A tyrosine on a loop, right beside an arginine, marks one edge of this site on the target, a BrnT family toxin. From there the surface runs across strands bearing leucine and isoleucine side chains to a helix carrying lysines.

Target sequence: MIILDIKDEKNQRQEFLEIADLIITPEILDKLIWKHNVTESEVRQVFLDKPRYRFIEKGRYMGEHLYLALGTTDAGRYLAVYFIYKKNKQALIITSRDMTENERRKYAKK

Starting binder, a 64-residue minibinder: SMAARLAEAERKVRRPRTLEEMQRINTRLFRMLGDVGDDEEKIRFTARLIIEIQAKIEAAEAAQ

Predicted structure:
């Protein structure tokens, strides 16, 4: 498993995360498909291909924060995936969207 | 309004609740995520509530 730097909210620094599994509820899957045309497979592809993680929001508990994973699907689609990083190293998927133009530019520069 | 819905959800998360009530609140919060779309401020607010309610659920389950 690759640990990647995730930019913090203020300075957009990369952070390292070890992610053991993804949790995606049926409600979130339905909304991803209906509102964003994003499939479960596309979300999993983002996490498998060395995504860049970005810290978004501090939670009330140590080690459980809101993050953004920036990555590409096998077909070359640029996705941003919001998730809560649980203390058991599971990523609880919150929502997903296409990257903004600014995000794509920054992501492509690696 | 979405702001009013989130404020109500925050009040519900912050009050003492049974495990069953907390599980229902958690489900409602995930449904609200679909309604907030790409609004990052509301996503962050809703995620904070989800983190809090899930921690309370975990604590209640551990006490059983």
């Amino acid at each position: 498993m690759i640990i990647l730097d995730i930019k913090d909210e203020k300075n957009q620094r990369q952070e390292f995360l070890e992610i053991a599994d993804l949790i995606i509820t049926p409600e979130i899957l339905d909304k991803l498909i209906w509102k964003h045309n994003v499939t479960e497979s596309e979300v999993r592809q983002v996490f498998l291909d060395k995504p860049r993680y970005r810290f978004i929001e501090k939670g009330r508990y140590m080690g459980e924060h809101l993050y953004l994973a920036l990555g590409t699907t096998d077909a070359g689609r640029y996705l941003a995936v919001y998730f809560i990083y649980k203390k058991n190293k599971q990523a609880l998927i919150i929502t997903s969207r296409d990257m903004t133009e600014n995000e794509r530019r920054k992501y492509a520069k690696k | 309004s979405m702001a009013a819905r989130l404020a109500e959800a925050e009040r519900k998360v912050r009050r003492p609740r049974t495990l069953e009530e907390m599980q229902r609140i958690n489900t409602r919060l995930f449904r609200m995520l679909g309604d907030v779309g790409d609004d990052e401020e509301k996503i962050r607010f809703t995620a904070r509530l989800i983190i809090e309610i899930q921690a309370k659920i975990e604590a209640a389950e551990a006490a059983q």

The binder began with helix 3 lying across the target's strands, reaching that tyrosine, Tyr61, and helix 2 resting against target Ile28, Leu92 and Ile94. All the structures and binding outcomes here came from computational prediction, and none was measured. Each design was made by mutating the best binder so far, which I call the template.

## Design 1: Arg14Tyr, Arg48Asn, Ile50Phe

Binder Arg14 sat near the like charge of target Arg60, binder Arg48 formed a salt bridge with target Glu57, and binder Ile50 rested on target Ile84. The thing to know about these mutations is that they weakened the predicted interaction.

The new tyrosine hydrogen-bonded to target Arg60 and the phenylalanine added target Leu92, but the asparagine only grazed its neighbours. Losing the salt bridge, along with binder Glu40's hydrogen bond to target Tyr82, may have outweighed the gains.

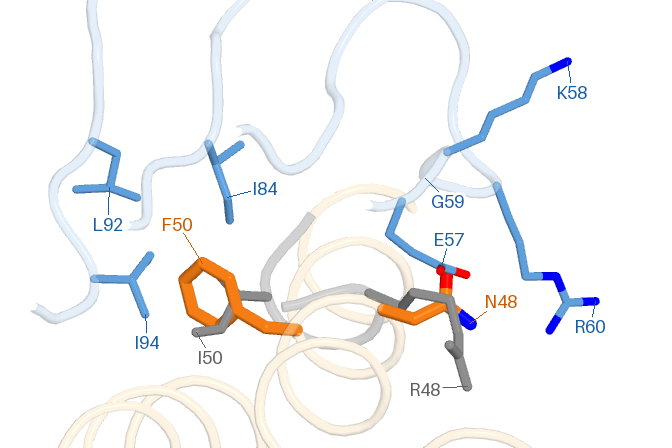
Arg48Asn and Ile50Phe, with old side chains gray, new ones orange, and target residues including Glu57, Ile84 and Leu92 blue. Dashes in these pictures mark polar contacts in a single prediction; the text follows the consensus of the predictions, so the two can differ.

## Design 2: Arg5Tyr, Arg28Ala, Thr46Ile

These positions, one in each binder helix, had no stable contact with the target. Together the mutations probably improved binding, going by the prediction, and this design became the template.

The replacements made no lasting contact either, so the interface does not explain the gain. An effect on the binder's own fold is possible.

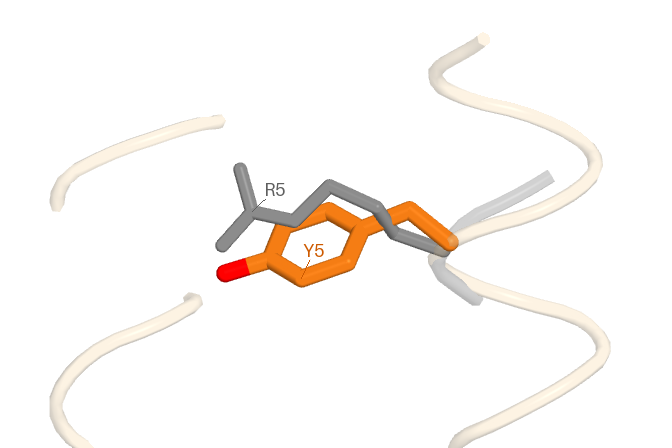
Arg5Tyr, with no target residue near enough to draw.

## Design 3: Gln54Asn

Gln54, on binder helix 3, hydrogen-bonded to target Lys86. After Gln54Asn, the binder was predicted to hold on about as tightly as the template, which was kept.

The shorter amide only brushed target Lys86 and Leu92, while helix 2 picked up packing elsewhere. That suggests the hydrogen bond was dispensable.

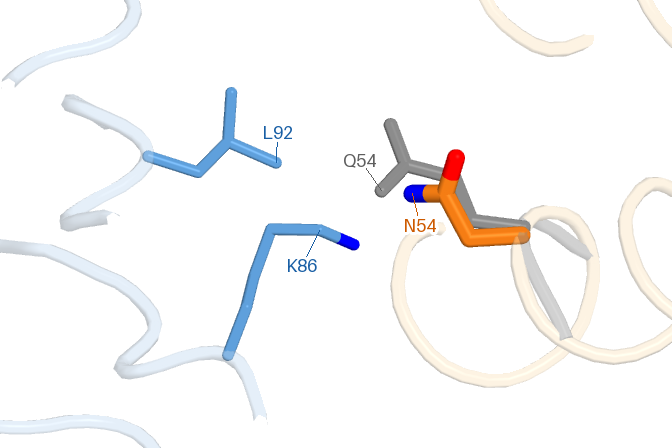
Gln54Asn beside target Lys86 and Leu92.

## Design 4: Asn26Glu

Asn26, on binder helix 2, had no regular partner on the target. The Asn26Glu change helped computed binding and was carried forward in the template.

The glutamate also lacked a partner, but contacts shifted elsewhere. Binder Phe30 and Leu33 gained packing against target Glu27 and Ile28, respectively, and binder Glu52 hydrogen-bonded to target Tyr61. Binder Glu58 lost both its closeness to the like-charged target Glu64 and its salt bridge with target Lys86. The benefit was presumably indirect.

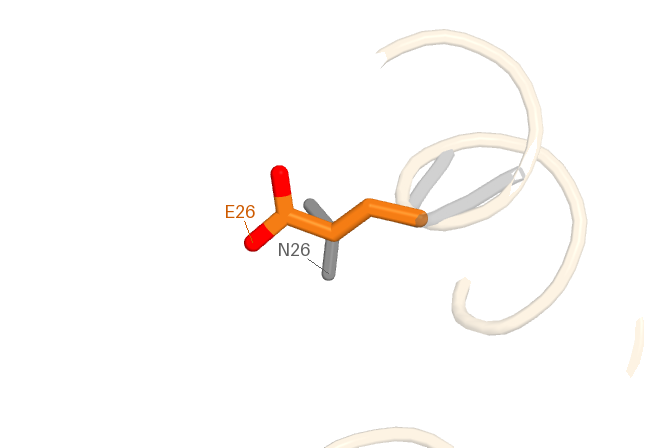
Asn26Glu, with no target residue within drawing range.

## Design 5: Asp38Gln

Asp38, in the loop between binder helices 2 and 3, lay against target Arg97. Once Asp38Gln was introduced, the modelled interaction weakened sharply.

The binder could no longer be placed reliably, leaving no contacts to inspect. A short, acidic side chain may suit both the loop's turn and the nearby arginine.

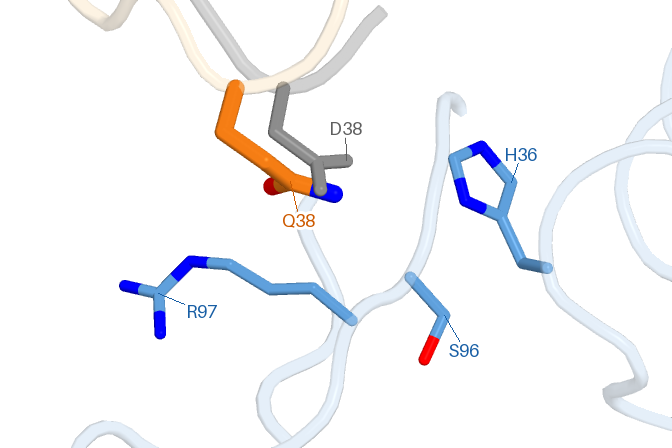
Asp38Gln with target His36, Ser96 and Arg97.

## Design 6: Gln54Met

The template's Gln54 still hydrogen-bonded to target Lys86. The thing to know about Gln54Met is that it greatly weakened the predicted interaction.

No dependable binding arrangement emerged. Since asparagine had given up the same bond harmlessly in the earlier template, the likelier problem was a long, nonpolar side chain beside the lysine.

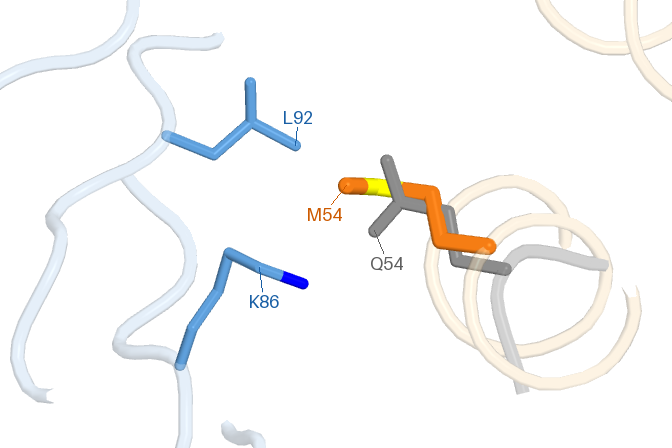
Gln54Met near target Lys86 and Leu92.

## Design 7: Leu33Val, Asp38Ser, Glu40Arg

Binder Leu33 touched target Ile28 and Ile94 and made a backbone hydrogen bond to target Lys31. Binder Asp38 met target Arg97, while binder Glu40 lay against target Ile56 and hydrogen-bonded to target Tyr82. This combination probably impaired binding, and by a wide computed margin.

The binder's position became uncertain. Removing both acids and adding a positive charge could be unfavorable near target Arg97, though the shorter valine may also have contributed.

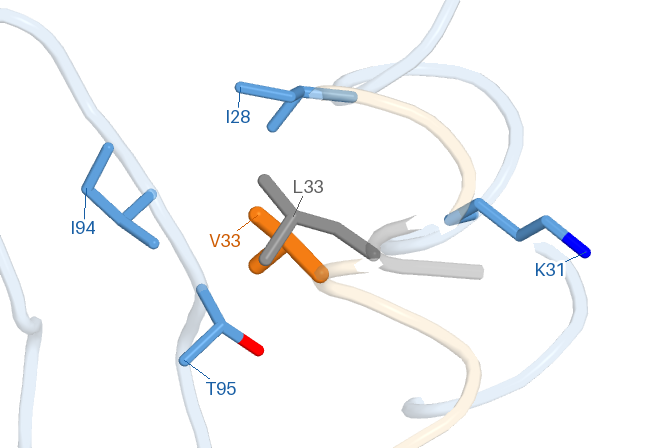
Leu33Val among target Ile28, Lys31, Ile94 and Thr95.

## Design 8: Thr27Arg, Phe30Ser, Asp38Ser

Binder Thr27 skimmed target Glu27, binder Phe30 covered target Thr25, Glu27, Ile28 and Leu92, and binder Asp38 leaned on target Arg97. These changes badly hurt predicted binding.

The resulting complex was too uncertain to read. Serine could hardly replace the ring's hydrophobic surface, but its effect cannot be separated from those of the other mutations.

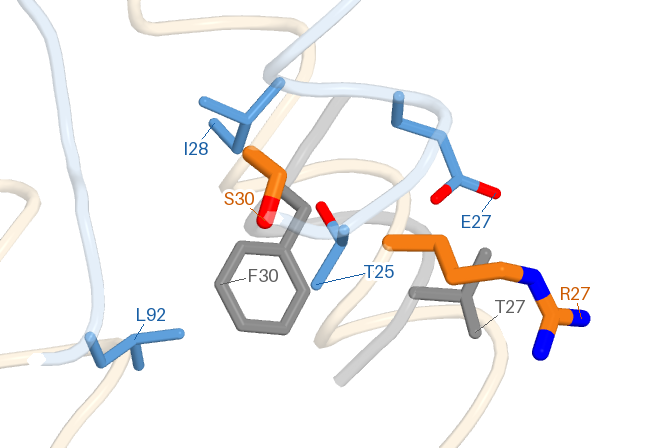
Phe30Ser and Thr27Arg with target Thr25, Glu27, Ile28 and Leu92.

## Design 9: Glu52Lys

Glu52, on binder helix 3, rested against target Tyr61 and hydrogen-bonded to it. Once Glu52Lys went in, the computed interaction became much weaker.

The lysine found no lasting partner, and binder Ile51 lost touch with target His65. Besides giving up the hydrogen bond, the mutation may have introduced repulsion from target Arg60, the glutamate's salt-bridge partner in the starting design.

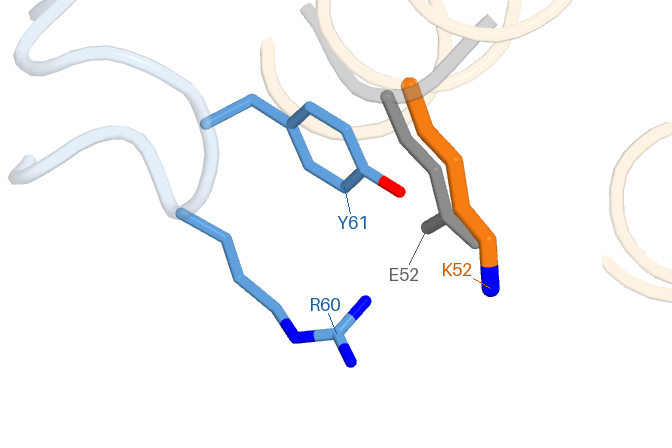
Glu52Lys beside target Arg60 and Tyr61.

## Design 10: Glu40Phe, Ala47Ile, Ala55Leu

Along binder helix 3, Glu40 contacted target Ile56 and Tyr82, Ala47 faced target Leu66, and Ala55 met target Tyr61 and Met62. The thing to know about this set is that it severely weakened modelled binding.

No clear docking orientation remained. The alanines already reached the target, so extra bulk may have crowded the interface, and phenylalanine could not supply the glutamate's hydrogen bond.

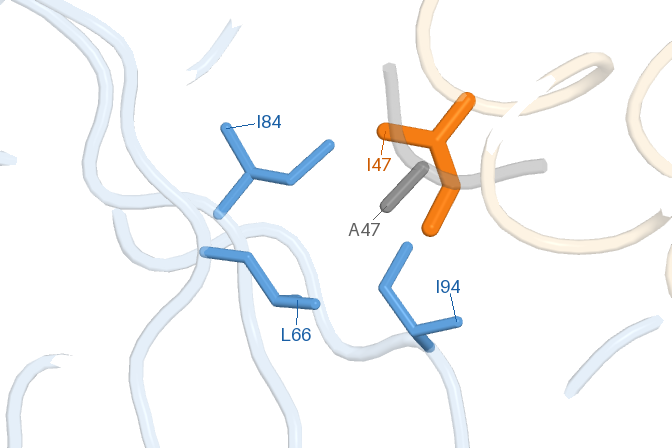
Ala47Ile with target Leu66, Ile84 and Ile94.

## Design 11: Arg48Lys, Ile51His, Glu58Val

Binder Arg48 and Glu58 formed salt bridges with target Glu57 and Lys87, respectively. Between them, binder Ile51 nestled among target Tyr61, Glu64, His65 and Ile84. Judging by the prediction, these mutations probably impaired binding a great deal.

The binder had no trustworthy placement. A polar ring at the isoleucine's position is a plausible cause, as is disruption of either charge pair.

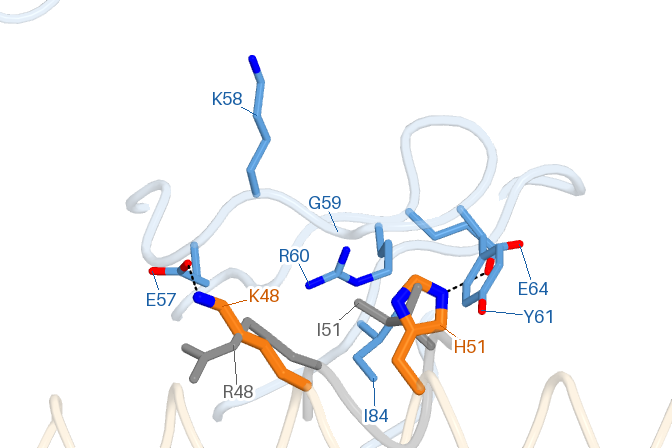
Ile51His and Arg48Lys with target residues including Glu57, Tyr61, Glu64 and Ile84.

## Design 12: Ala55Thr

Binder Ala55 sat against the target loop at Tyr61 and Met62. After Ala55Thr, the binder was expected to hold on far more loosely than the template.

Threonine kept only the contact with target Tyr61. Nearby on the binder, Ile51 left target His65, Glu52 lost its hydrogen bond, and Glu58 traded its salt bridge for a position near target Glu64. The branched side chain seems to have disturbed the fit of this whole end of the helix.

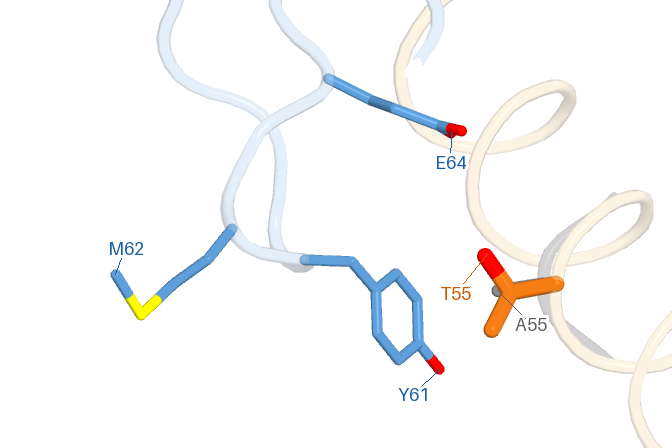
Ala55Thr beside target Tyr61, Met62 and Glu64.

## Design 13: Phe30Tyr

The ring of binder Phe30 lay over target Thr25, Glu27, Ile28 and Leu92. The Phe30Tyr change hurt predicted binding.

Tyrosine retained all of those except Glu27, but binder Leu33 lost its packing with target Ile28 and its backbone bond to target Lys31. Accommodating the hydroxyl may have nudged helix 2 aside.

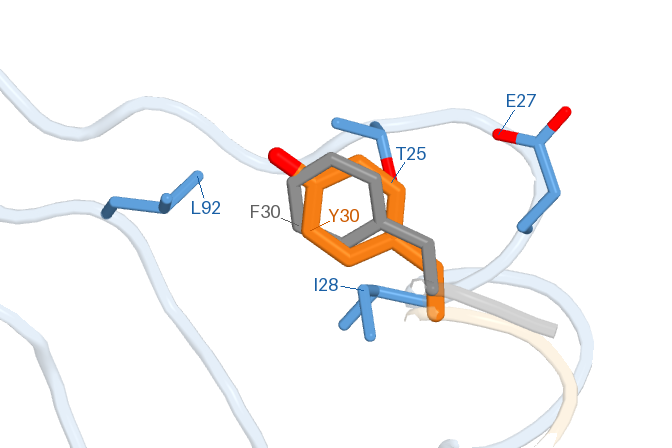
Phe30Tyr with target Thr25, Glu27, Ile28 and Leu92.

## Design 14: Asp35Glu

Asp35, late in binder helix 2, made only glancing contact with target Lys35. Once Asp35Glu was introduced, the modelled interaction weakened.

The longer acid made no persistent contact. With charge unchanged, side-chain length may have mattered, but so faint an original contact explains little.

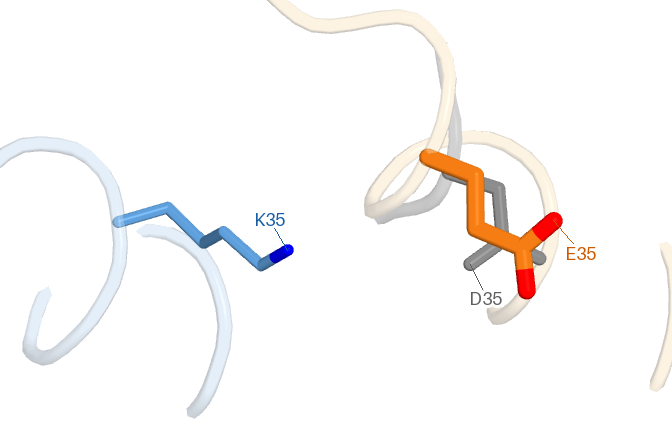
Asp35Glu near target Lys35.

## Design 15: Ile51Ala

Binder Ile51 spanned target Tyr61 and Glu64 in the loop and target His65 and Ile84 in the strands. The thing to know about Ile51Ala is that it drastically weakened the computed interaction.

No convincing bound structure was found. A methyl group was presumably too small to fill the space between loop and strands.

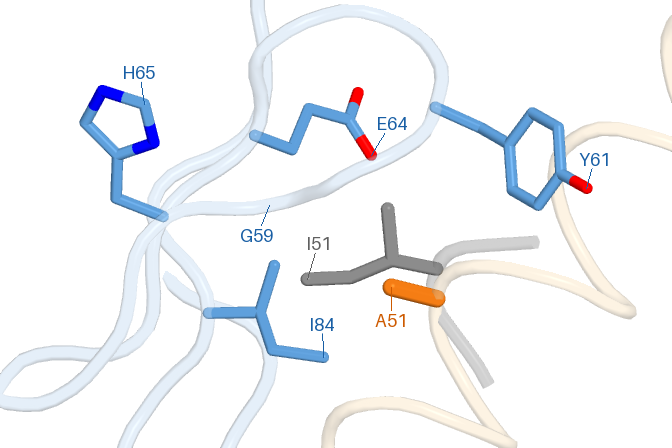
Ile51Ala among target Gly59, Tyr61, Glu64, His65 and Ile84.

## Design 16: Gly34Ala, Gly37Met, Ala47Val

Binder Gly34 made a backbone hydrogen bond to target Lys35, binder Gly37 grazed target Lys31, and binder Ala47 touched target Leu66. After these mutations, the binder's predicted grip was much looser than the template's.

Its location on the target was unresolved. The glycines may permit the turn out of helix 2, and valine may have crowded target Leu66, but neither idea was tested alone.

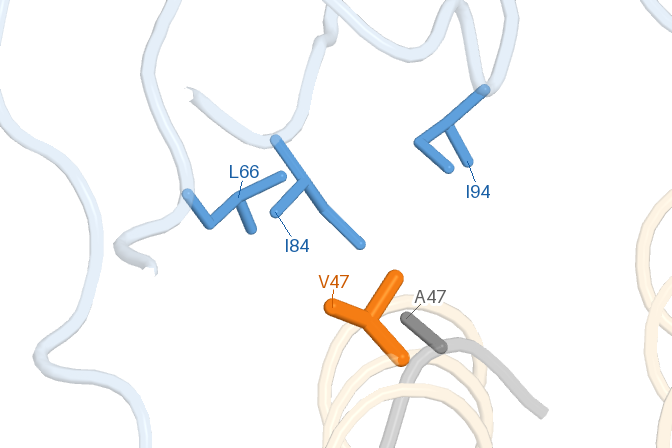
Ala47Val with target Leu66, Ile84 and Ile94.

## What this target wants from a binder

The best overall was design 4, carrying Arg5Tyr, Asn26Glu, Arg28Ala and Thr46Ile. It was predicted to bind far better than the start, with a confidently modelled interface, although none of those residues made steady contact with the target.

Final sequence: SMAAYLAEAERKVRRPRTLEEMQRIETALFRMLGDVGDDEEKIRFIARLIIEIQAKIEAAEAAQ

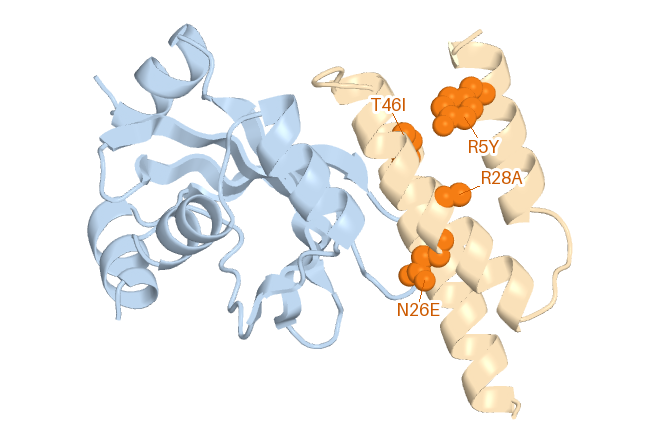
The final complex, with the target pale blue, the binder pale orange, and side chains that differ from the start as orange spheres.

The predictions favored a hydrophobic centre, with binder Ile51 between target Tyr61 and Ile84, and binder Phe30 and Leu33 around target Ile28. They also favored alanine at binder position 55, and perhaps at 47, which was only enlarged alongside other mutations.

Around that centre, they preferred acidic side chains at binder Asp38, beside target Arg97, and binder Glu52, bonded to target Tyr61. Binder position 35 did better with aspartate than glutamate, and position 54 accepted either amide. The best design also kept binder Glu40 on target Tyr82 and binder Arg44 and Arg48 on target Glu57, though none was tested alone.

The predictions argued against shrinking binder Ile51, enlarging Ala55, adding a hydroxyl to Phe30, swapping Asp38 for glutamine, reversing the charge of Glu52, or putting methionine at 54. They favored keeping the contact face intact and varying positions outside it.